# Fitting a nanobody to proteasome assembly chaperone 4

How do you cover a greasy surface without stranding the polar groups scattered across it? This site on proteasome assembly chaperone 4 consists largely of β-strands, where leucine, methionine and phenylalanine lie beside serine, threonine and glutamine. Burying the first group is favorable, while burying the second generally calls for hydrogen-bond partners.

The target sequence: MEEKQRRERIQGGSPRHAPEGAATPGISLHDFSGRAGEQLAHFHVMRLRDSLFLWVGAEPALRSLAVAMCSPHDSIPVSTSLLGDASDTTSNSLAQRLAKKTKKQVFVSYNLPNTDSSFMLHIENRIKEEMKAFPEKF

The starting nanobody: QVQLVESGGGLVQAGGSLRLSCVVSGSISDTIFMGWYRQAPGKQRELVAAIILGIILVYVDSVKGRFTISKDNAKKTVYLQMNSLKPEDTADYFCNLIYGSNVLRRVWGQGTQVTVSS

A model of the two together, with the target as the first chain:
Amino acid sequence: MEEKQRRERIQGGSPRHAPEGAATPGISLHDFSGRAGEQLAHFHVMRLRDSLFLWVGAEPALRSLAVAMCSPHDSIPVSTSLLGDASDTTSNSLAQRLAKKTKKQVFVSYNLPNTDSSFMLHIENRIKEEMKAFPEKF
Amino acid sequence: QVQLVESGGGLVQAGGSLRLSCVVSGSISDTIFMGWYRQAPGKQRELVAAIILGIILVYVDSVKGRFTISKDNAKKTVYLQMNSLKPEDTADYFCNLIYGSNVLRRVWGQGTQVTVSS
Repeated sequence: MEEKQRRERIQGGSPRHAPEGAATPGISLHDFSGRAGEQLAHFHVMRLRDSLFLWVGAEPALRSLAVAMCSPHDSIPVSTSLLGDASDTTSNSLAQRLAKKTKKQVFVSYNLPNTDSSFMLHIENRIKEEMKAFPEKF
Repeated sequence: QVQLVESGGGLVQAGGSLRLSCVVSGSISDTIFMGWYRQAPGKQRELVAAIILGIILVYVDSVKGRFTISKDNAKKTVYLQMNSLKPEDTADYFCNLIYGSNVLRRVWGQGTQVTVSS
């Protein structure tokens, strides 16, 4: 049996990748890290065809989840929240920005405690840097 | 037009098991999200478990290790196996699908009641 991609699983209610069969074409996994101030952030990315799943956090957690995609008739991506406090729009906003950038359907689970807008800009910029360095992973 | 019909709810003693089914009357091939939500009286509807992009399994902490989400593409059915049920699992359970071909199209079922007695 092929080795499983263990980093797709995020403990504490986190997503699980189904056991890999003989082939799963078009699936790409990419993990990276970055510092924003004193916070070390971990990023887990899965690309499947025209869809992306991005998890950001420090510890295994699933605090919020949102999905966004570009509308053919609107310049602002549509989005909806799938999990989390209604007042927490962090995953939604990040998903919209990444959907606009990539033109893909983007799921985001943001799990860092800091949701300040300047901090979020650093997180977004780190993701964009990684997209530039490894475009095939996004 | 897609319709979702949930079944499998009922009354069960704490520690017991139930399996919920969600039968889809349309295509499931363009779904990007298949989820089970629950809503207890006086509370907001909350996610319980989901299948994202057909392969990523997601569970909230309160059900991890006890509930299992799965699908059967041939039967166009999404399942929620619920084991080790607790009184706090008492709620209406709703199936939800999201299609992402042109716009995000979210479809809900009408729900099935689960009651867990102590």

Numbering runs sequentially along each chain and follows no antibody scheme. All structures and outcomes here come from computation, with no experimental measurement.

The binder initially meets the target through all three variable loops (CDR1 to CDR3) and parts of its framework. Each trial edits the working design, the best so far, and is compared with it.

## Trial 1: Ile56 to Phe, Arg106 to Asn

As far as predicted binding goes, this pair of edits is strongly detrimental. In CDR2, Ile56 packs against the target's Met46 and Phe53. In CDR3, Arg106 hydrogen-bonds to the target's Thr80 and Ser81 backbone. The variant has no reliable pose, so a bulky ring and a shortened polar side chain are both suspects.

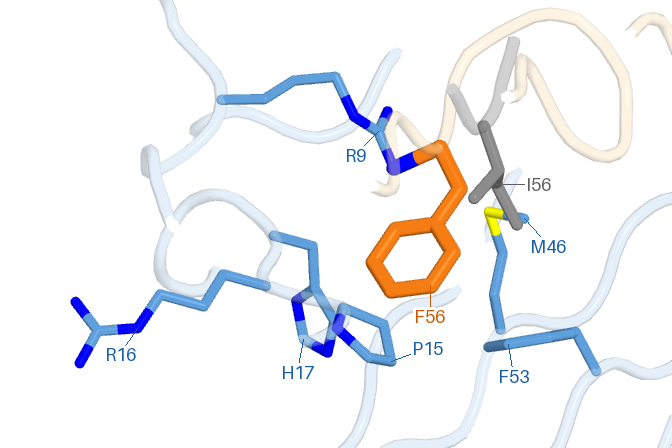
Ile56 to Phe near the target's Met46 and Phe53, with the old side chain gray, the new one orange and target residues blue. Each close-up shows one of several predicted models, with close polar atoms joined by dashes; the text follows the consensus of the predictions, so the two can differ.

## Trial 2: Leu53 to Val, Gly100 to Phe, Arg106 to Tyr

These edits probably leave the binder holding the target far less tightly. Leu53 in CDR2 rests on the target's Ser51 and Phe107, and the backbone of Gly100 in CDR3 hydrogen-bonds to the target's Gln105. Both positions change alongside Arg106, and without a dependable pose the cause stays open.

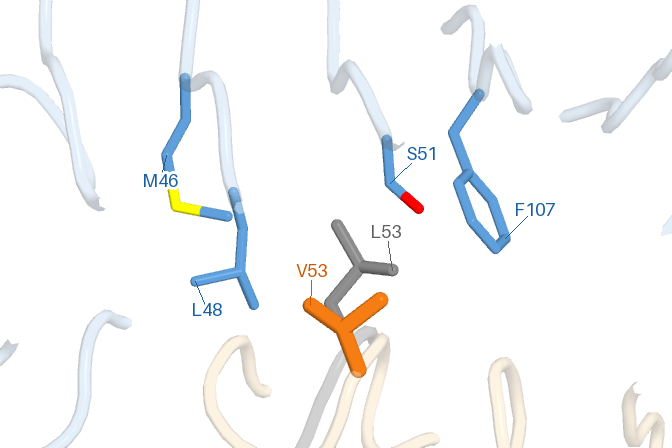
Leu53 to Val, laid onto the earlier design's pose, near the target's Ser51 and Phe107.

## Trial 3: Ile32 to Met, Asn102 to Met

Relative to the working design, the two methionines greatly weaken the predicted association. Ile32 in CDR1 leans on the target's Phe107, while Asn102 in CDR3 only grazes its Met69, Cys70 and Pro72. Longer, flexible side chains may fit poorly, but no trustworthy pose emerges to check this.

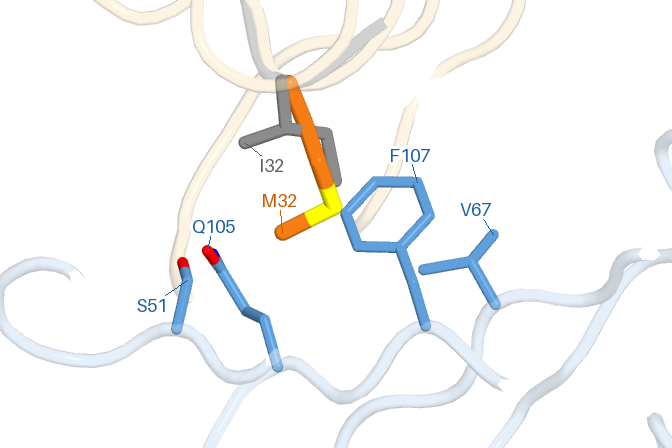
Ile32 to Met, laid onto the earlier design's pose, near the target's Gln105 and Phe107.

## Trial 4: Leu57 to Thr

In this model, Leu57 to Thr appears to leave the binder much worse at binding. This CDR2 leucine merely brushes the target's Arg16, yet the variant finds no convincing pose. The contacts do not explain the loss.

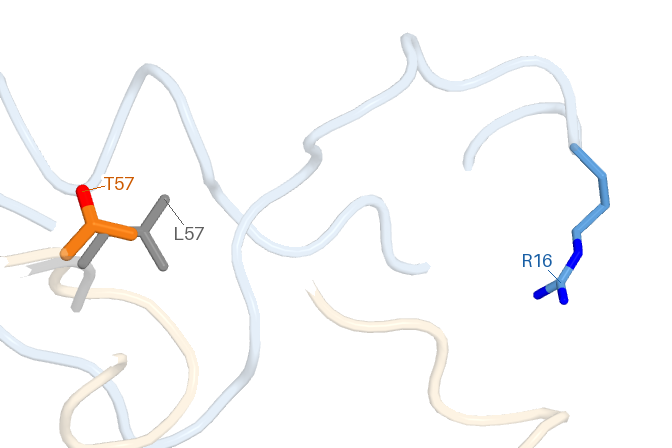
Leu57 to Thr beside the target's Arg16.

## Trial 5: Val103 to Met, Arg106 to Leu

These edits within CDR3 strongly disfavor predicted binding. Val103 hardly reaches the target's Met69, whereas Arg106 donates hydrogen bonds that a leucine side chain cannot. That makes Arg106 the likelier cause, although the pose is uncertain and the edits are not separated.

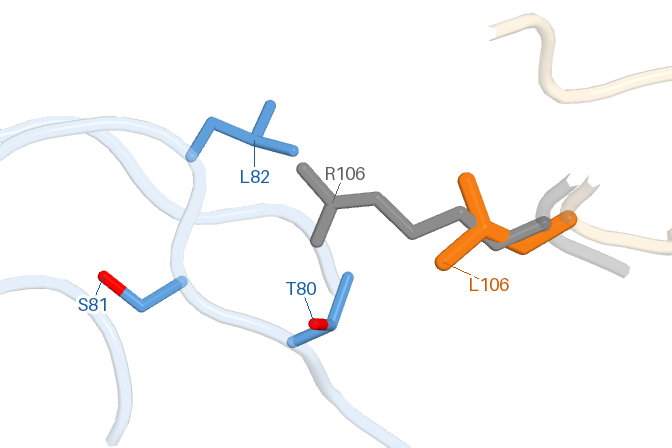
Arg106 to Leu, laid onto the earlier design's pose, near the target's Thr80, Ser81 and Leu82.

## Trial 6: Phe33 to Trp, Ile56 to Tyr, Leu57 to Ser

In this variant, the modelled bond with the target is far weaker than in the working design. Phe33 in CDR1 lies against the target's Leu82 and Phe107. Larger side chains here and at binder position 56 may crowd the interface, but the pose is unresolved, and replacing Leu57 has already proved costly alone.

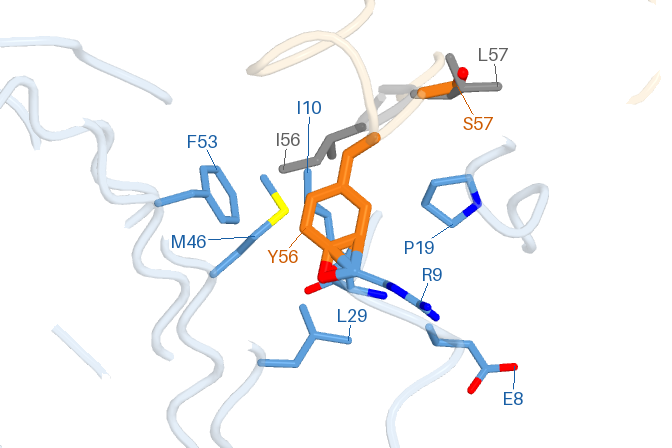
Ile56 to Tyr and Leu57 to Ser, with the target's Ile10, Met46 and Phe53.

## Trial 7: Ile32 to Gln

For predicted binding, Ile32 to Gln is about neutral. Glutamine keeps the contact with the target's Phe107 and also packs against its Gln105, while the binder's Gly100 loses its hydrogen bond to Gln105. Gain and loss may cancel. The starting sequence remains the working design.

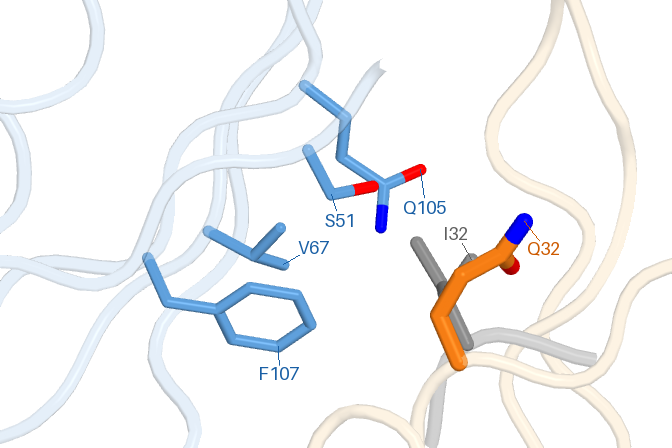
Ile32 to Gln near the target's Gln105 and Phe107.

## Trial 8: Ile55 to Val, Leu57 to Thr, Ile98 to Leu

These edits probably leave the binder gripping the target more tightly, and all three carry forward. The pose shifts. In CDR2, Val55 keeps isoleucine's contact with the target's Ile27 but gives up Met46, and Thr57 skims the target's His17 instead of Arg16. In CDR3, Leu98 settles against the target's Thr80, which isoleucine only grazed.

No single edit can take the credit. Thr57 is very unfavorable alone, so its effect seems to depend on the accompanying changes.

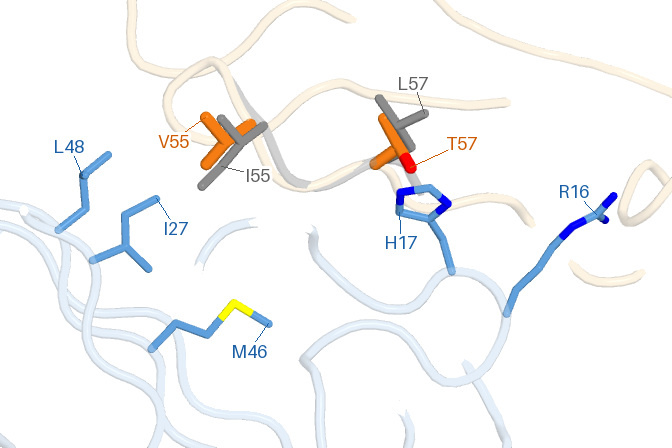
Ile55 to Val and Leu57 to Thr, with the target's Arg16, His17, Ile27 and Met46.

## Trial 9: Phe33 to Arg

Compared with the working design, Phe33 to Arg sharply weakens the computed association. The ring packs on the target's Leu82, and with arginine no reliable pose remains. A charge is presumably expensive to bury against this hydrocarbon surface.

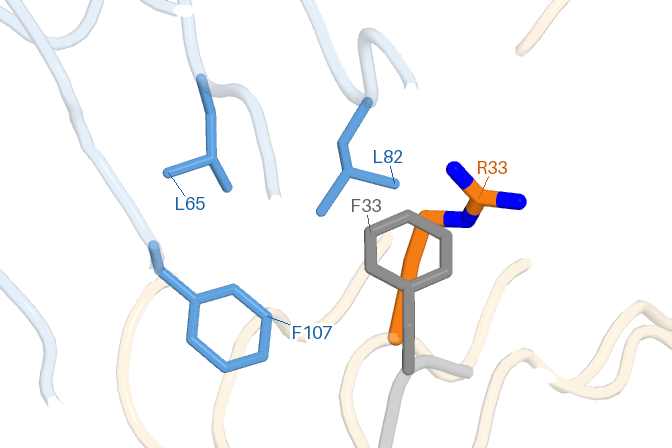
Phe33 to Arg near the target's Leu65, Leu82 and Phe107.

## Trial 10: Ile32 to Ser

In the model, Ile32 to Ser appears to make the binder better at binding, and it joins the working design. Serine still touches the target's Phe107 and adds a hydrogen bond to its Gln105. Elsewhere in the binder, Gly100 loses its bond to Gln105, and Val55 reaches the target's Met46. A short hydroxyl side chain seems to suit this polar edge, supplying a bond that glutamine does not make.

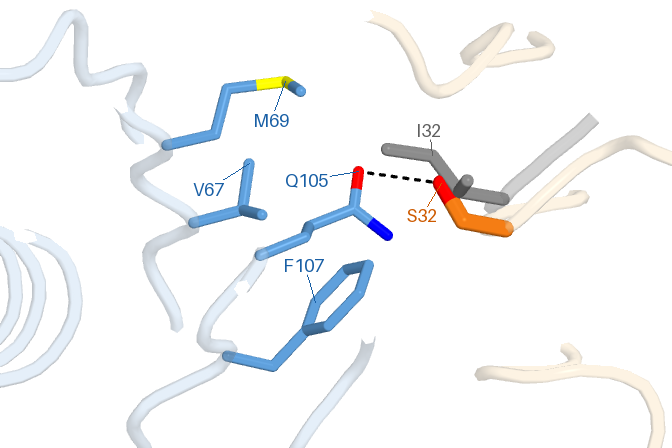
Ile32 to Ser near the target's Gln105 and Phe107.

## Trial 11: Tyr99 to Trp

Tyr99 to Trp, within CDR3, has an essentially neutral influence on predicted binding and is not kept. Neither ring makes lasting contact with the target, which may explain the tolerance. The binder's Asn102 slips off the target's Pro72 at little apparent cost.

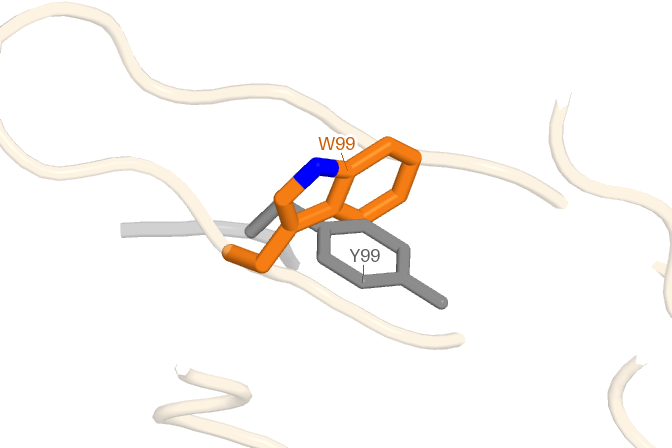
Tyr99 to Trp, with no target residue close enough to draw.

## Trial 12: Leu53 to Tyr, Val55 to Ile

With these edits, the predicted bond with the target is weaker than in the working design. Tyr53 retains leucine's packing on the target's Leu48, Ser51 and Phe107, and hydrogen-bonds to Ser51 and Gln105, including the latter's backbone. Ile55 extends beyond the target's Met46 to Ala18, Pro19 and Leu48, while the binder's Asn102 leaves the target's Pro72. The mostly richer contacts do not account for the decline, though burying polar groups can cost more than their new bonds repay.

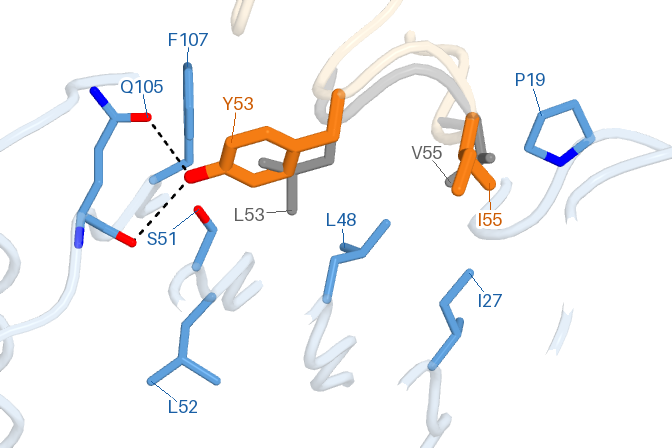
Leu53 to Tyr and Val55 to Ile, with the target's Pro19, Leu48, Ser51, Gln105 and Phe107.

## Trial 13: Ser32 to Arg, Ile52 to Pro, Ile56 to Thr

Where predicted binding is concerned, this combination is highly detrimental. Arg32 still hydrogen-bonds to the target's Gln105 but leaves Phe107. In CDR2, Pro52 keeps the target's Phe53 and Phe107 but loses Leu65, and Thr56 holds Met46 without Phe53. The pose shifts and other contacts rearrange. Thinner hydrophobic coverage is a plausible cause.

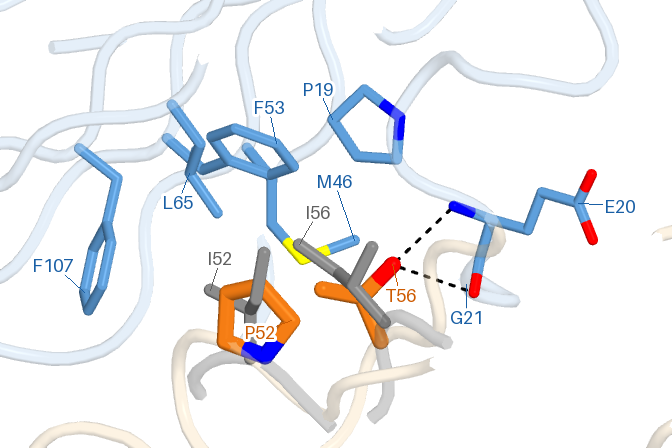
Ile56 to Thr and Ile52 to Pro, with the target's Met46, Phe53, Leu65 and Phe107.

## Trial 14: Phe33 to Arg, Tyr59 to Gly, Arg106 to Glu

These edits probably leave the binder attached far less tightly, with no dependable pose. Arg33, already damaging alone, could suffice. Glutamate also cannot replace the hydrogen bond Arg106 donates to the target's Ser81 backbone. Tyr59 in CDR2 has only glancing contact with the target's Gly13 and Leu62 to lose.

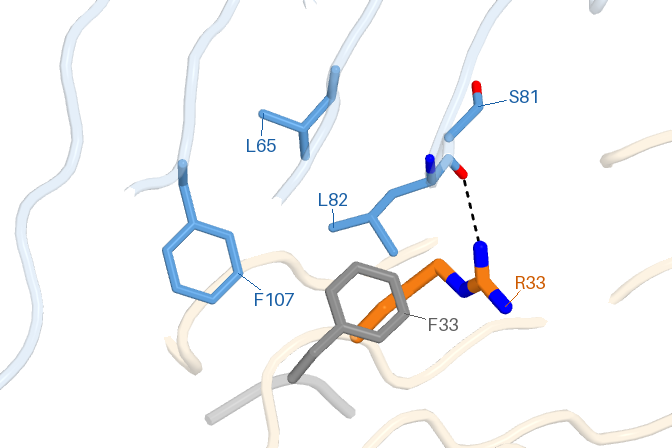
Phe33 to Arg near the target's Leu65, Ser81, Leu82 and Phe107.

## Trial 15: Ile56 to Leu, Val58 to Ile

Relative to the working design, these CDR2 edits strengthen the predicted association, and both are kept. Their target partners are unchanged: Met46 and Phe53 for Leu56, and Leu62 for Ile58. Elsewhere, the binder's Leu53 gains the target's Met46, and Leu98 gains the target's Val67. Together, these modest changes in aliphatic shape seem to seat the interface more snugly.

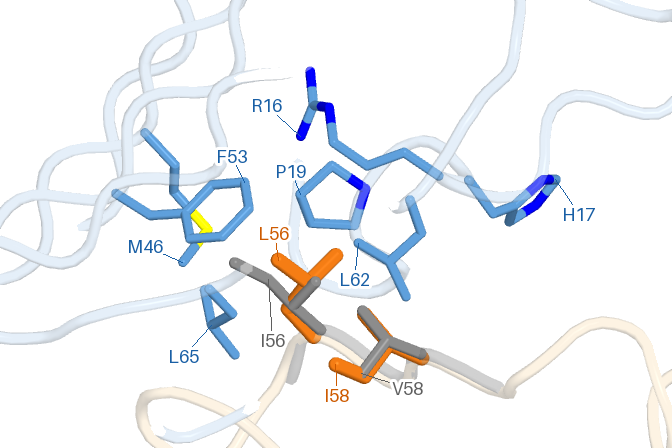
Ile56 to Leu and Val58 to Ile, with the target's Met46, Phe53 and Leu62.

## Trial 16: Leu53 to Phe, Leu104 to Ile

In this model, the pair appears to leave the binder worse at binding. The new ring keeps leucine's partners and adds the target's Leu52 and Phe53. In CDR3, Ile104 retains the target's Val67, Met69 and Val78, trading Ser79 for Ala68. However, the binder's Ile52 loses the target's Leu65, and Leu98 moves from the target's Val67 to Leu82. Either edit might be unsettling its neighbors.

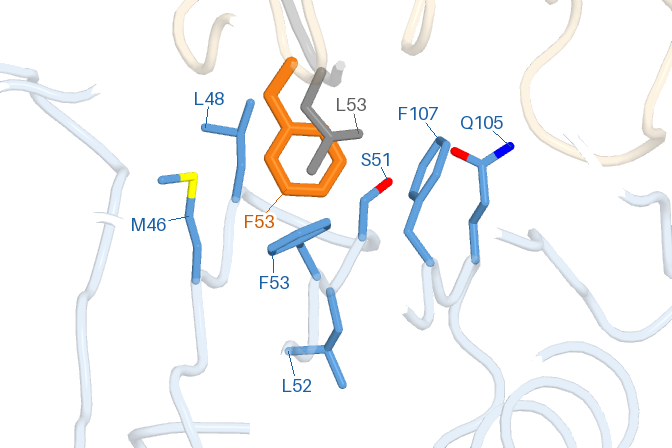
The binder's Leu53 to Phe amid the target's Met46, Leu48, Phe53 and Phe107.

## Trial 17: Ser32 to Leu, Leu56 to Phe, Arg106 to Val

These edits in the binding loops heavily disfavor predicted binding. Leu32 touches the target's Gln105 and Phe107 but cannot supply serine's hydrogen bond. Phe56 keeps the target's Met46 but loses Phe53, and Val106 makes no stable contact. As the pose shifts, the binder's Leu53 and Val55 both leave the target's Met46. Polar anchoring and packing probably suffer together.

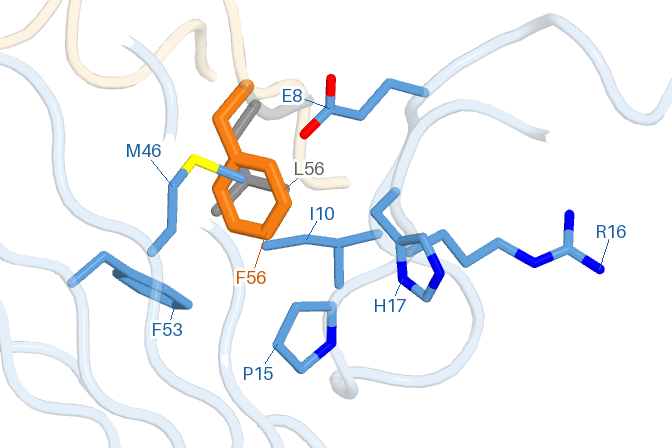
Leu56 to Phe near the target's Ile10, Met46 and Phe53.

## Trial 18: Phe33 to Trp, Leu56 to Tyr, Ser101 to Gly

In this variant, the computed bond with the target is much weaker than in the working design. Trp33 adds the target's Leu65 to Leu82 and Phe107, while the binder's Ile52 loses Leu65. Tyr56 keeps the target's Met46 and Phe53, reaches Ile10 and hydrogen-bonds to the Gln11 backbone. Position 101 in CDR3 stays peripheral. Crowding or a looser loop is possible, but the contacts alone do not explain so large a drop.

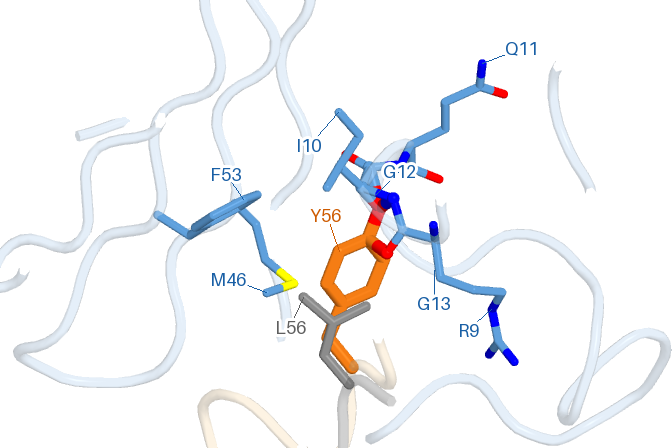
Leu56 to Tyr near the target's Ile10, Gln11, Met46 and Phe53.

## The final design

The best design comes from trial 15 and carries Ile32 to Ser, Ile55 to Val, Ile56 to Leu, Leu57 to Thr, Val58 to Ile and Ile98 to Leu. It has a confidently modelled interface and is predicted to bind far better than the start.

Its sequence: QVQLVESGGGLVQAGGSLRLSCVVSGSISDTSFMGWYRQAPGKQRELVAAIILGVLTIYVDSVKGRFTISKDNAKKTVYLQMNSLKPEDTADYFCNLLYGSNVLRRVWGQGTQVTVSS

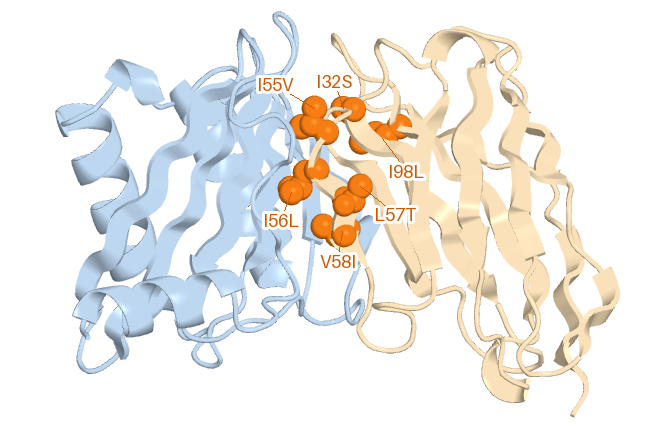
The final complex, with the target pale blue, the binder pale orange and side chains that differ from the start as orange spheres.

## What this target wants from a binder

The predictions favor medium-sized aliphatic side chains across CDR2. Ile52, Leu53, Val55, Leu56 and Ile58 together cover the target's Ile27, Met46, Leu48, Phe53, Leu62, Leu65 and Phe107. In CDR3, Leu98 and Leu104 meet the target's strands around Val67. The binder's Phe33 covers the target's Leu82 and Phe107, and framework Leu47 rests on the target's Leu83.

The favored polar groups are a small serine at binder position 32 for the target's Gln105, and Arg106 for the target's Ser81 backbone. Framework Tyr37, never varied, bonds to the target's Leu82 backbone.

The predictions argue against arginine at binder position 33 and against Thr57 without its accompanying edits. They also caution against aromatic rings at 53 or 56, tryptophan at 33 and replacing Arg106, although these appear only in combinations. Overall, they favor a close hydrophobic fit with well-placed hydrogen bonds over extra bulk, even when that bulk touches more of the target.